Substitutions in a minibinder against a Lentisphaera GreA/GreB domain protein

The target is a Lentisphaera protein containing the C-terminal domain of the GreA/GreB transcription elongation factors, and the sequence used here may be only part of it. The binding site is made mostly of loops, with small contributions from helices. Every structure and binding effect described here is a computational prediction, with no measurement behind it.

Target sequence: MNKNELVKVILERLRGDYQESLDAINETAETATHEENIAKSKYDTKSIEAAYLVEGQIKRNGELEAEIAAYQAMRIRSFGKKSRALLSALIKLEDESGQTIDLFMGPQAGGMIIEGVQVITPPSPLGQALLGKYCGDEVSLELEGKIQKYRVLDLN

Starting binder, a helical minibinder of 84 residues: SEDEILRRLSPSQRRLARFILRLQRRIGDDEQQDIFLRLIARALRGKDERRVASVLLVFAAQYIDDDDDEEYDADLEVIKAFAR

Here is the predicted structure of the unmutated complex.
């Protein structure tokens, strides 16, 4: 899978999540404004709780919209042996046991996994450690209380 | 407006945002400038300071030249300092 196909799949998943989020907002808003629920809200907390839920859903929906916009704006770059790991890099790491890990440095959607490639972001601990590194460089970082060591094998 | 968005950022965030805008202007990419400013404004409306920092760091990371040009090391240092 090339980087253009990877970004396309990421966008498709984000757009799907956005639509699901929008559908959930509409469903919750209908429940919050239903006459039976409105009448009950004068005497219990159900309508207030539904309104809080809708507010949280709207915030998440706006976050998804911003994530989509970030991927639409991202310039996909080409990387070689002398390049630094920057946004849009496919990064292959090797851990101490010799196992390889494939990462994509994306603007958003950290943690998403597409066909064995895990998305990381510049602000994340691993993203900060890798930003600006070259092939052959070693990085160390503390994850979940343990020191993790990696070597950058490849950038694409 | 650009000035209104920039005034709502912290001093360090504003310095990085102006740096990014100068890079985008040298490339002549008005669409990227508009998208950048919209993303910052949206994060500011949500009062999401972590999102503002993420947007700034991501755009800074996007506009450093990736063709092994060592003279952009100062730009990378700005990104890393902002991330700390």
């Amino acid at each position: 899978m090339n980087k253009n196909e990877l970004v396309k799949v990421i966008l498709e998943r984000l757009r799907g999540d956005y639509q699901e989020s929008l559908d959930a907002i509409n469903e919750t808003a209908e429940t919050a404004t239903h006459e039976e629920n409105i009448a009950k809200s004068k005497y219990d907390t159900k309508s207030i709780e539904a309104a809080y839920l809708v507010e949280g859903q709207i915030k998440r929906n706006g976050e998804l919209e911003a994530e989509i916009a970030a991927y639409q704006a991202m310039r996909i770059r080409s990387f070689g042996k002398k390049s630094r790991a920057l946004l849009s890099a496919l990064i292959k790491l090797e851990d101490e046991s010799g196992q390889t890990i494939d990462l994509f440095m994306g603007p958003q959607a950290g943690g998403m996994i597409i066909e064995g490639v895990q998305v990381i972001t510049p602000p994340s601990p691993l993203g900060q450690a890798l930003l600006g590194k070259y092939c052959g460089d070693e990085v160390s970082l503390e994850l979940e209380g343990k020191i993790q060591k990696y070597r950058v094998l490849d950038l694409n | 407006s650009e000035d209104e968005i920039l005034r709502r950022l912290s001093p360090s965030q504003r310095r990085l945002a102006r740096f990014i805008l100068r890079l985008q202007r040298r490339i002549g990419d008005d669409e990227q400038q508009d998208i950048f400013l919209r993303l910052i404004a949206r994060a500011l409306r949500g009062k999401d300071e972590r999102r503002v920092a993420s947007v700034l760091l991501v755009f800074a990371a996007q506009y450093i030249d990736d063709d092994d040009d060592e003279e952009y090391d100062a730009d990378l240092e700005v990104i890393k300092a902002f991330a700390r």

In the starting model, helix 4 of the binder lies across a nonpolar patch formed by target L87, P107, P122, P123 and L131. Binder Q32 in helix 3 meets target A73, while D73 in helix 5 forms a salt bridge with target R84. Each mutant carries one substitution in the binder and is compared with the template, meaning the best design up to that point.

The first mutant, D69->L, replaces a helix 5 aspartate that has no lasting contact with the target. The predicted effect on binding is strongly favorable, and this mutant becomes the template. L69 rests against target R84 and L86. Elsewhere, binder A61 gains a backbone hydrogen bond to target R77, binder D66 touches target S83 and hydrogen bonds to the backbone of R84, and binder I64 leaves target L86. Leucine probably suits the spot because it can cover both a target leucine and the nonpolar stem of an arginine, which a short, charged aspartate does poorly.

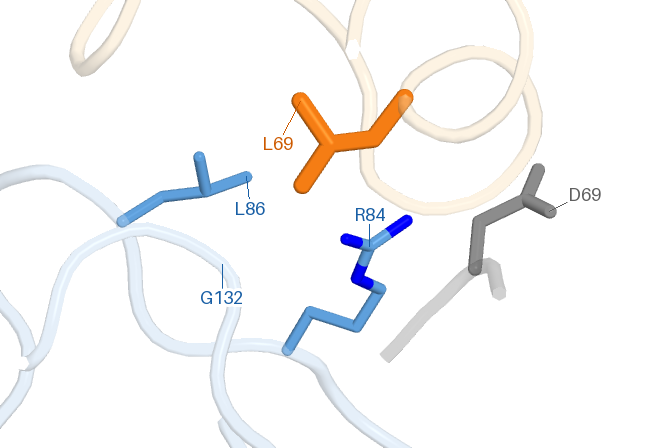
D69->L near target R84, L86 and G132, with the old binder laid onto the new pose; close-ups show the old side chain in gray, the new one in orange and target residues in blue. Each close-up shows one of several predicted models, with close polar atoms joined by dashes; the text counts only contacts that most of the models share.

D65->N removes the charge from a binder loop residue that forms a salt bridge with target R75. The predicted consequence is preserved binding, and the template keeps D65. The asparagine loses the salt bridge and only grazes target R77. That ion pair seems to contribute little, as is common where water competes for both charges.

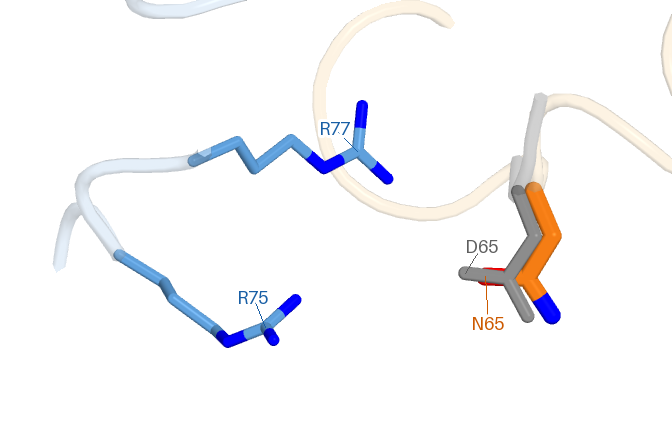
D65->N with target R75 and R77.

D65->E lengthens the same partner of target R75 by one carbon and keeps its charge. Following this substitution, the modelled complex is about equally stable, so the template is unchanged. E65 also forms the salt bridge with R75. Together with the asparagine mutant, this suggests that neither length nor charge matters much among these polar side chains.

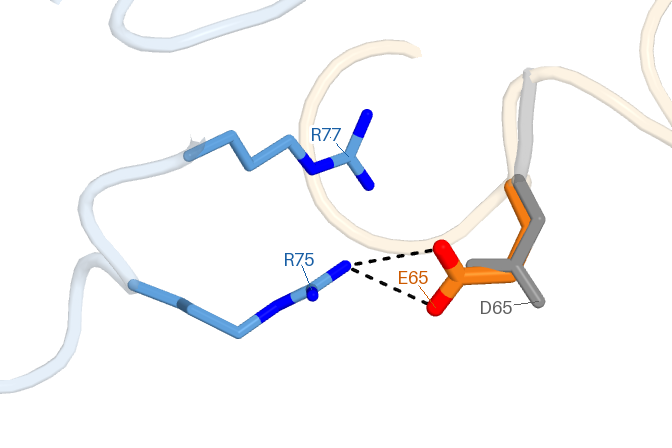
D65->E with target R75 and R77.

D66->Q alters a helix 5 residue that touches target S83 and R84 and hydrogen bonds to the backbone of R84. Against the target, this mutant is predicted to perform better than the template and takes its place, so later mutants start from both L69 and Q66. Glutamine makes the same contacts as aspartate, which leaves the gain without a direct explanation. One possibility is that a neutral amide is easier than a carboxylate to strip of water and hold against the target loop.

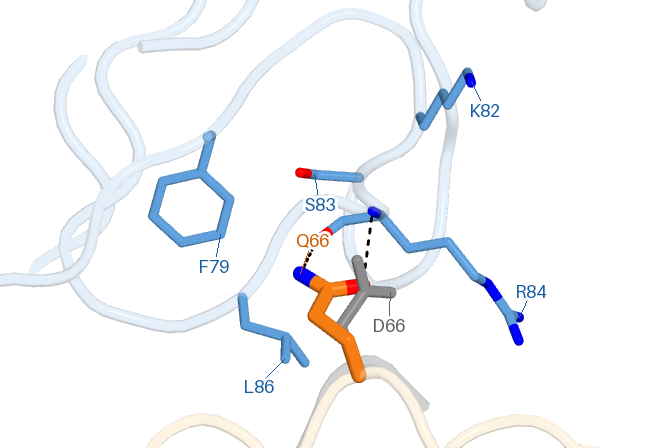
D66->Q with target F79, K82, S83, R84 and L86.

L57->P falls within helix 4, where the leucine lies against target P122, P123 and Q128. The computed effect on binding is strongly unfavorable, and L57 stays. The mutant cannot be placed reliably on the target, so there are no new contacts to read. Proline offers less nonpolar reach than leucine and lacks the backbone NH that a helix relies on, and either could be responsible.

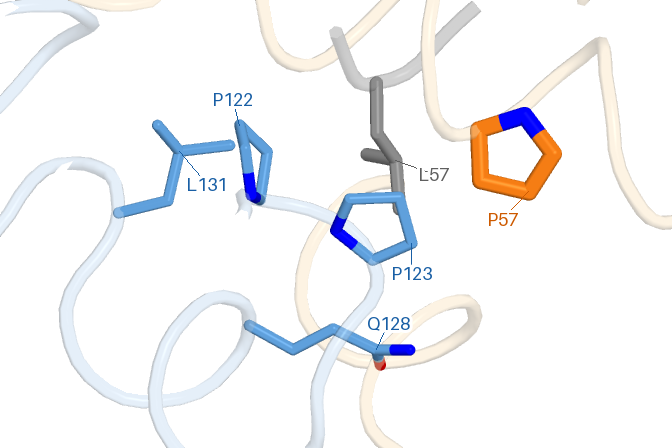
L57->P laid onto the template's pose, with target P122, P123, Q128 and L131.

E31->D shortens an acidic residue in helix 3 that does not consistently reach the target. Binding is predicted to be preserved, and the substitution is not carried forward. D31 does not engage the target either, so the exchange of acids probably goes unnoticed at the interface.

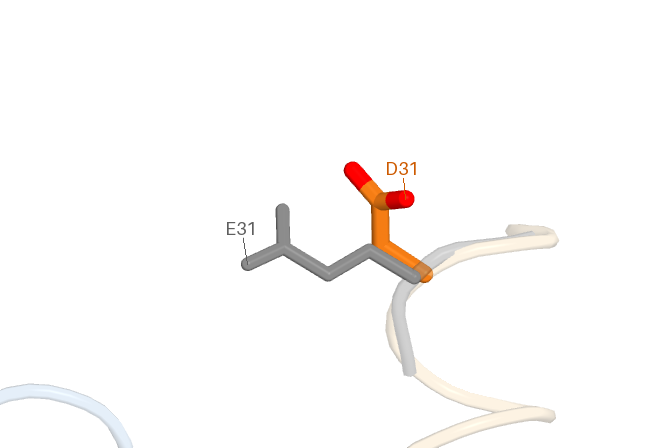
E31->D, with no target residue near enough to draw.

V58->I adds one carbon to a helix 4 side chain that sits against target P107, P122 and P123. The resulting complex is predicted to be about as stable as before, and V58 remains. Isoleucine touches the same prolines. Both side chains are nonpolar and branch close to the backbone, and the site appears to have room for the extra carbon without rewarding it.

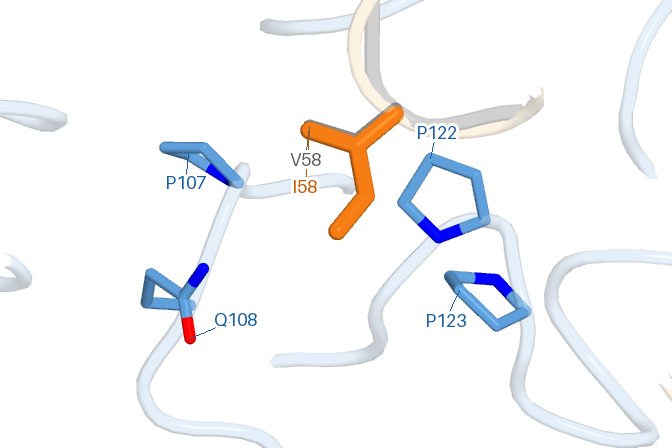
V58->I with target P107, Q108, P122 and P123.

L69->D puts the original aspartate back in place of the leucine that covers target R84 and L86, this time with Q66 present. The mutant is predicted to perform far worse than the template and is dropped. D69 again has no lasting contact with the target. The salt bridge from binder D65 to target R75 also disappears, as does the contact between binder K80 and target L131. Q66 evidently cannot stand in for the leucine, which may help seat the neighboring parts of the binder as well as making its own contacts.

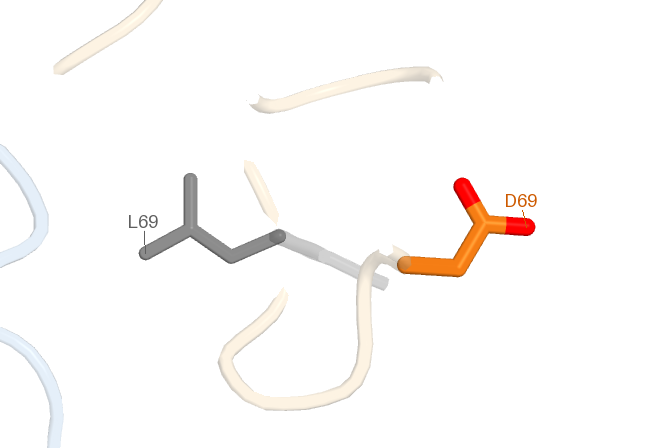
L69->D with the old binder laid onto the new pose and no target residue near enough to draw.

L57->E puts an acid in place of the leucine that meets target P122, P123 and Q128. For predicted binding this is strongly unfavorable, and the template stands. No dependable model of the complex emerges. Glutamate is comfortable in a helix, so helix disruption is unlikely to explain both mutants at this position. What they share is the loss of leucine's nonpolar contact with the prolines, and glutamate would also bring a charge onto that surface.

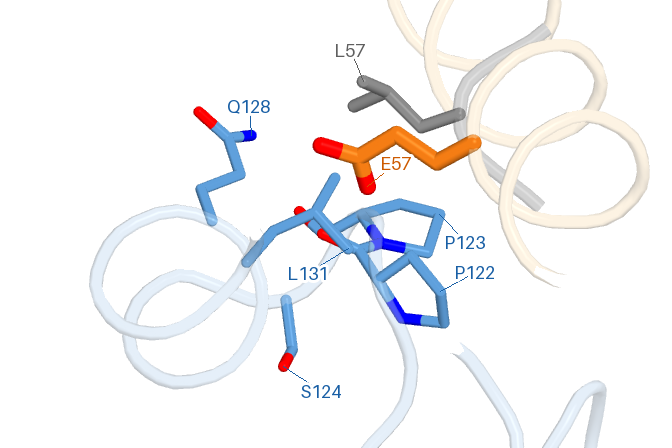
L57->E laid onto the template's pose, with target P122, P123, S124, Q128 and L131.

L69->R swaps the leucine on target R84 and L86 for a long, positively charged side chain. The predicted consequence is greatly weakened binding, so L69 is kept. How this mutant would sit on the target is uncertain. Arginine's nonpolar stem seems to be no replacement for leucine's branched tip, and its charge may also be repelled by target R84.

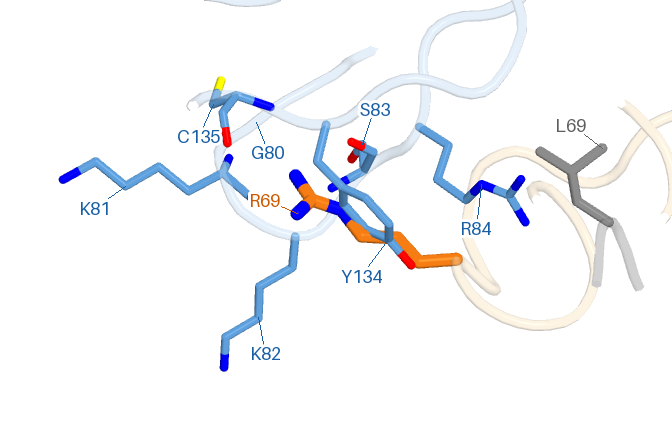
L69->R laid onto the template's pose, with target G80, K81, K82, S83, R84, Y134 and C135.

Q66->E keeps the shape but adds a negative charge at the residue that touches target S83 and R84 and bonds to the R84 backbone. Following this substitution, the complex is predicted to be less stable, and Q66 is retained. E66 keeps the hydrogen bond and the contact with S83 but no longer lies against R84, and binder A61 loses its backbone hydrogen bond to target R77. Glutamine comes out ahead of both acids, which suggests that its neutral amide matters more than its length, even beside a target arginine.

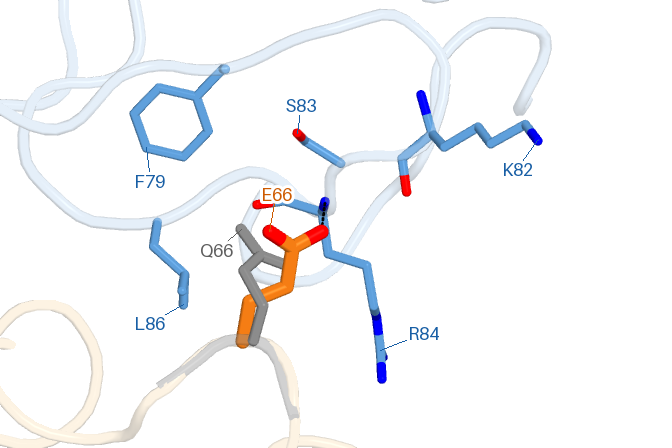
Q66->E with target F79, K82, S83, R84 and L86.

V58->F places an aromatic ring where valine meets target P107, P122 and P123. Against the target, this mutant is computed to perform far worse than the template, and it is set aside. F58 still touches P107 and P122 but not P123. Binder L57 loses P123 as well, and the salt bridge between binder D65 and target R75 breaks. A space that accepts isoleucine is probably too small for the ring, which would push helix 4 out of position.

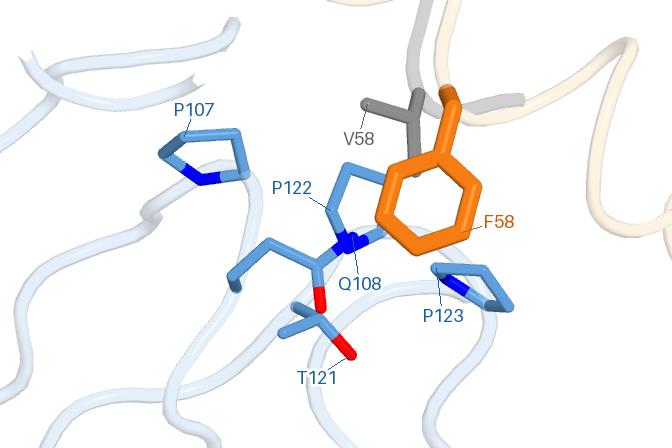
V58->F with target P107, Q108, T121, P122 and P123.

E71->M makes a nonpolar residue of a helix 5 glutamate that has no regular contact with the target. It has essentially no predicted effect on binding and is not adopted. M71 stays clear of the target too. The comparison with position 69 suggests that replacing an acid with a nonpolar residue helps only where the new side chain has a surface to cover.

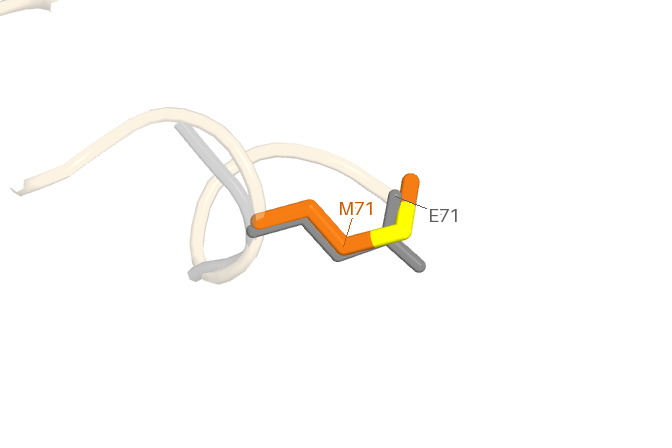
E71->M, with no target residue near enough to draw.

L69->E replaces the leucine on target R84 and L86 with an acid of longer reach than aspartate. Binding is predicted to be much weakened, and the template keeps its leucine. The modelling gives no trustworthy arrangement of the two chains. Glutamate could in principle pair with target R84, but there is no sign of such a benefit. Since aspartate, arginine and glutamate all fall well short, the position most likely needs nonpolar contact, which neither charge supplies.

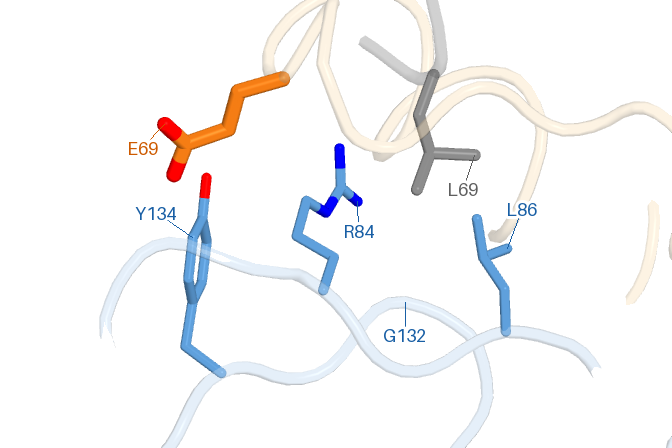
L69->E laid onto the template's pose, with target R84, L86, G132 and Y134.

A61->S adds a hydroxyl to a helix 4 alanine that touches target L87 and P122 and hydrogen bonds through its backbone to target R77 and L87. The modelled complex is about equally stable, so A61 remains. Serine keeps those hydrogen bonds and the contact with L87, adds a hydrogen bond to the L87 backbone and loses contact with P122. The polar gain and the nonpolar loss may roughly cancel.

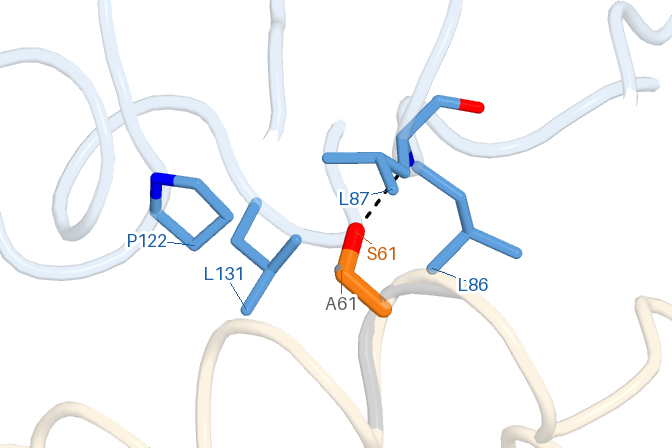
A61->S with target L86, L87, P122 and L131.

R84->H changes the binder's own R84, its C-terminal residue, which only brushes target Q128. This mutant is predicted to perform on par with the template and is not carried forward. Histidine makes a similarly marginal contact with Q128, so the end of the chain seems to matter little to the interface.

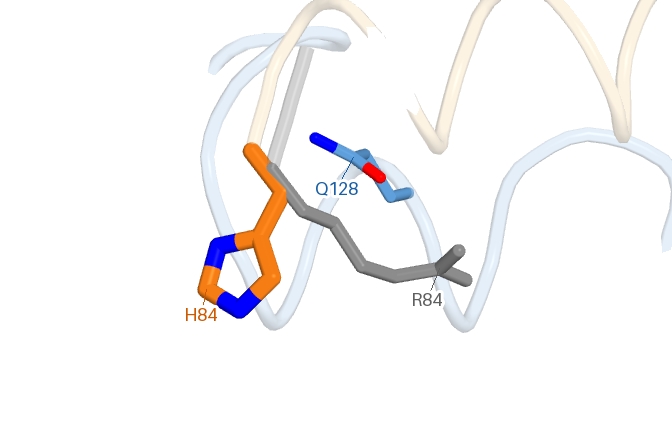
Binder R84->H with target Q128.

The best design overall is D69->L/D66->Q. It is predicted to bind far better than the starting design, and its interface is modelled with confidence.

Final binder: SEDEILRRLSPSQRRLARFILRLQRRIGDDEQQDIFLRLIARALRGKDERRVASVLLVFAAQYIDQDDLEEYDADLEVIKAFAR

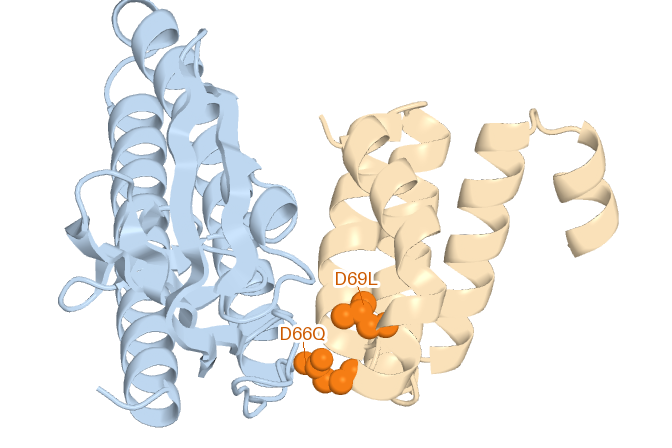
The whole final complex, with the target in pale blue, the binder in pale orange and the side chains that differ from the start as orange spheres.

The predictions favor a binder that covers the target's nonpolar surfaces with well-fitted aliphatic side chains. On helix 4, that means leucine at 57 against target P122 and P123, and valine or isoleucine at 58 against target P107, P122 and P123. On helix 5, it means leucine at 69 over target R84 and L86, with a neutral glutamine at 66 along target S83 and R84. Binder position 61 hydrogen bonds through its backbone to target R77 and L87 and accepts either of the small residues tried, alanine and serine. Binder Q32, S54, Q62, I64, D73 and K80 also meet the target in the final model, but their importance is untested.

The substitutions tried at binder positions 31, 65, 71 and 84 make little predicted difference, even when the salt bridge to target R75 is lost. The predictions argue against proline or glutamate at 57, a bulky ring at 58, an acid at 66 and a charge of either sign at 69. Although the site is bordered by arginines, the gains here come from replacing the binder's acids next to target R84 with uncharged side chains.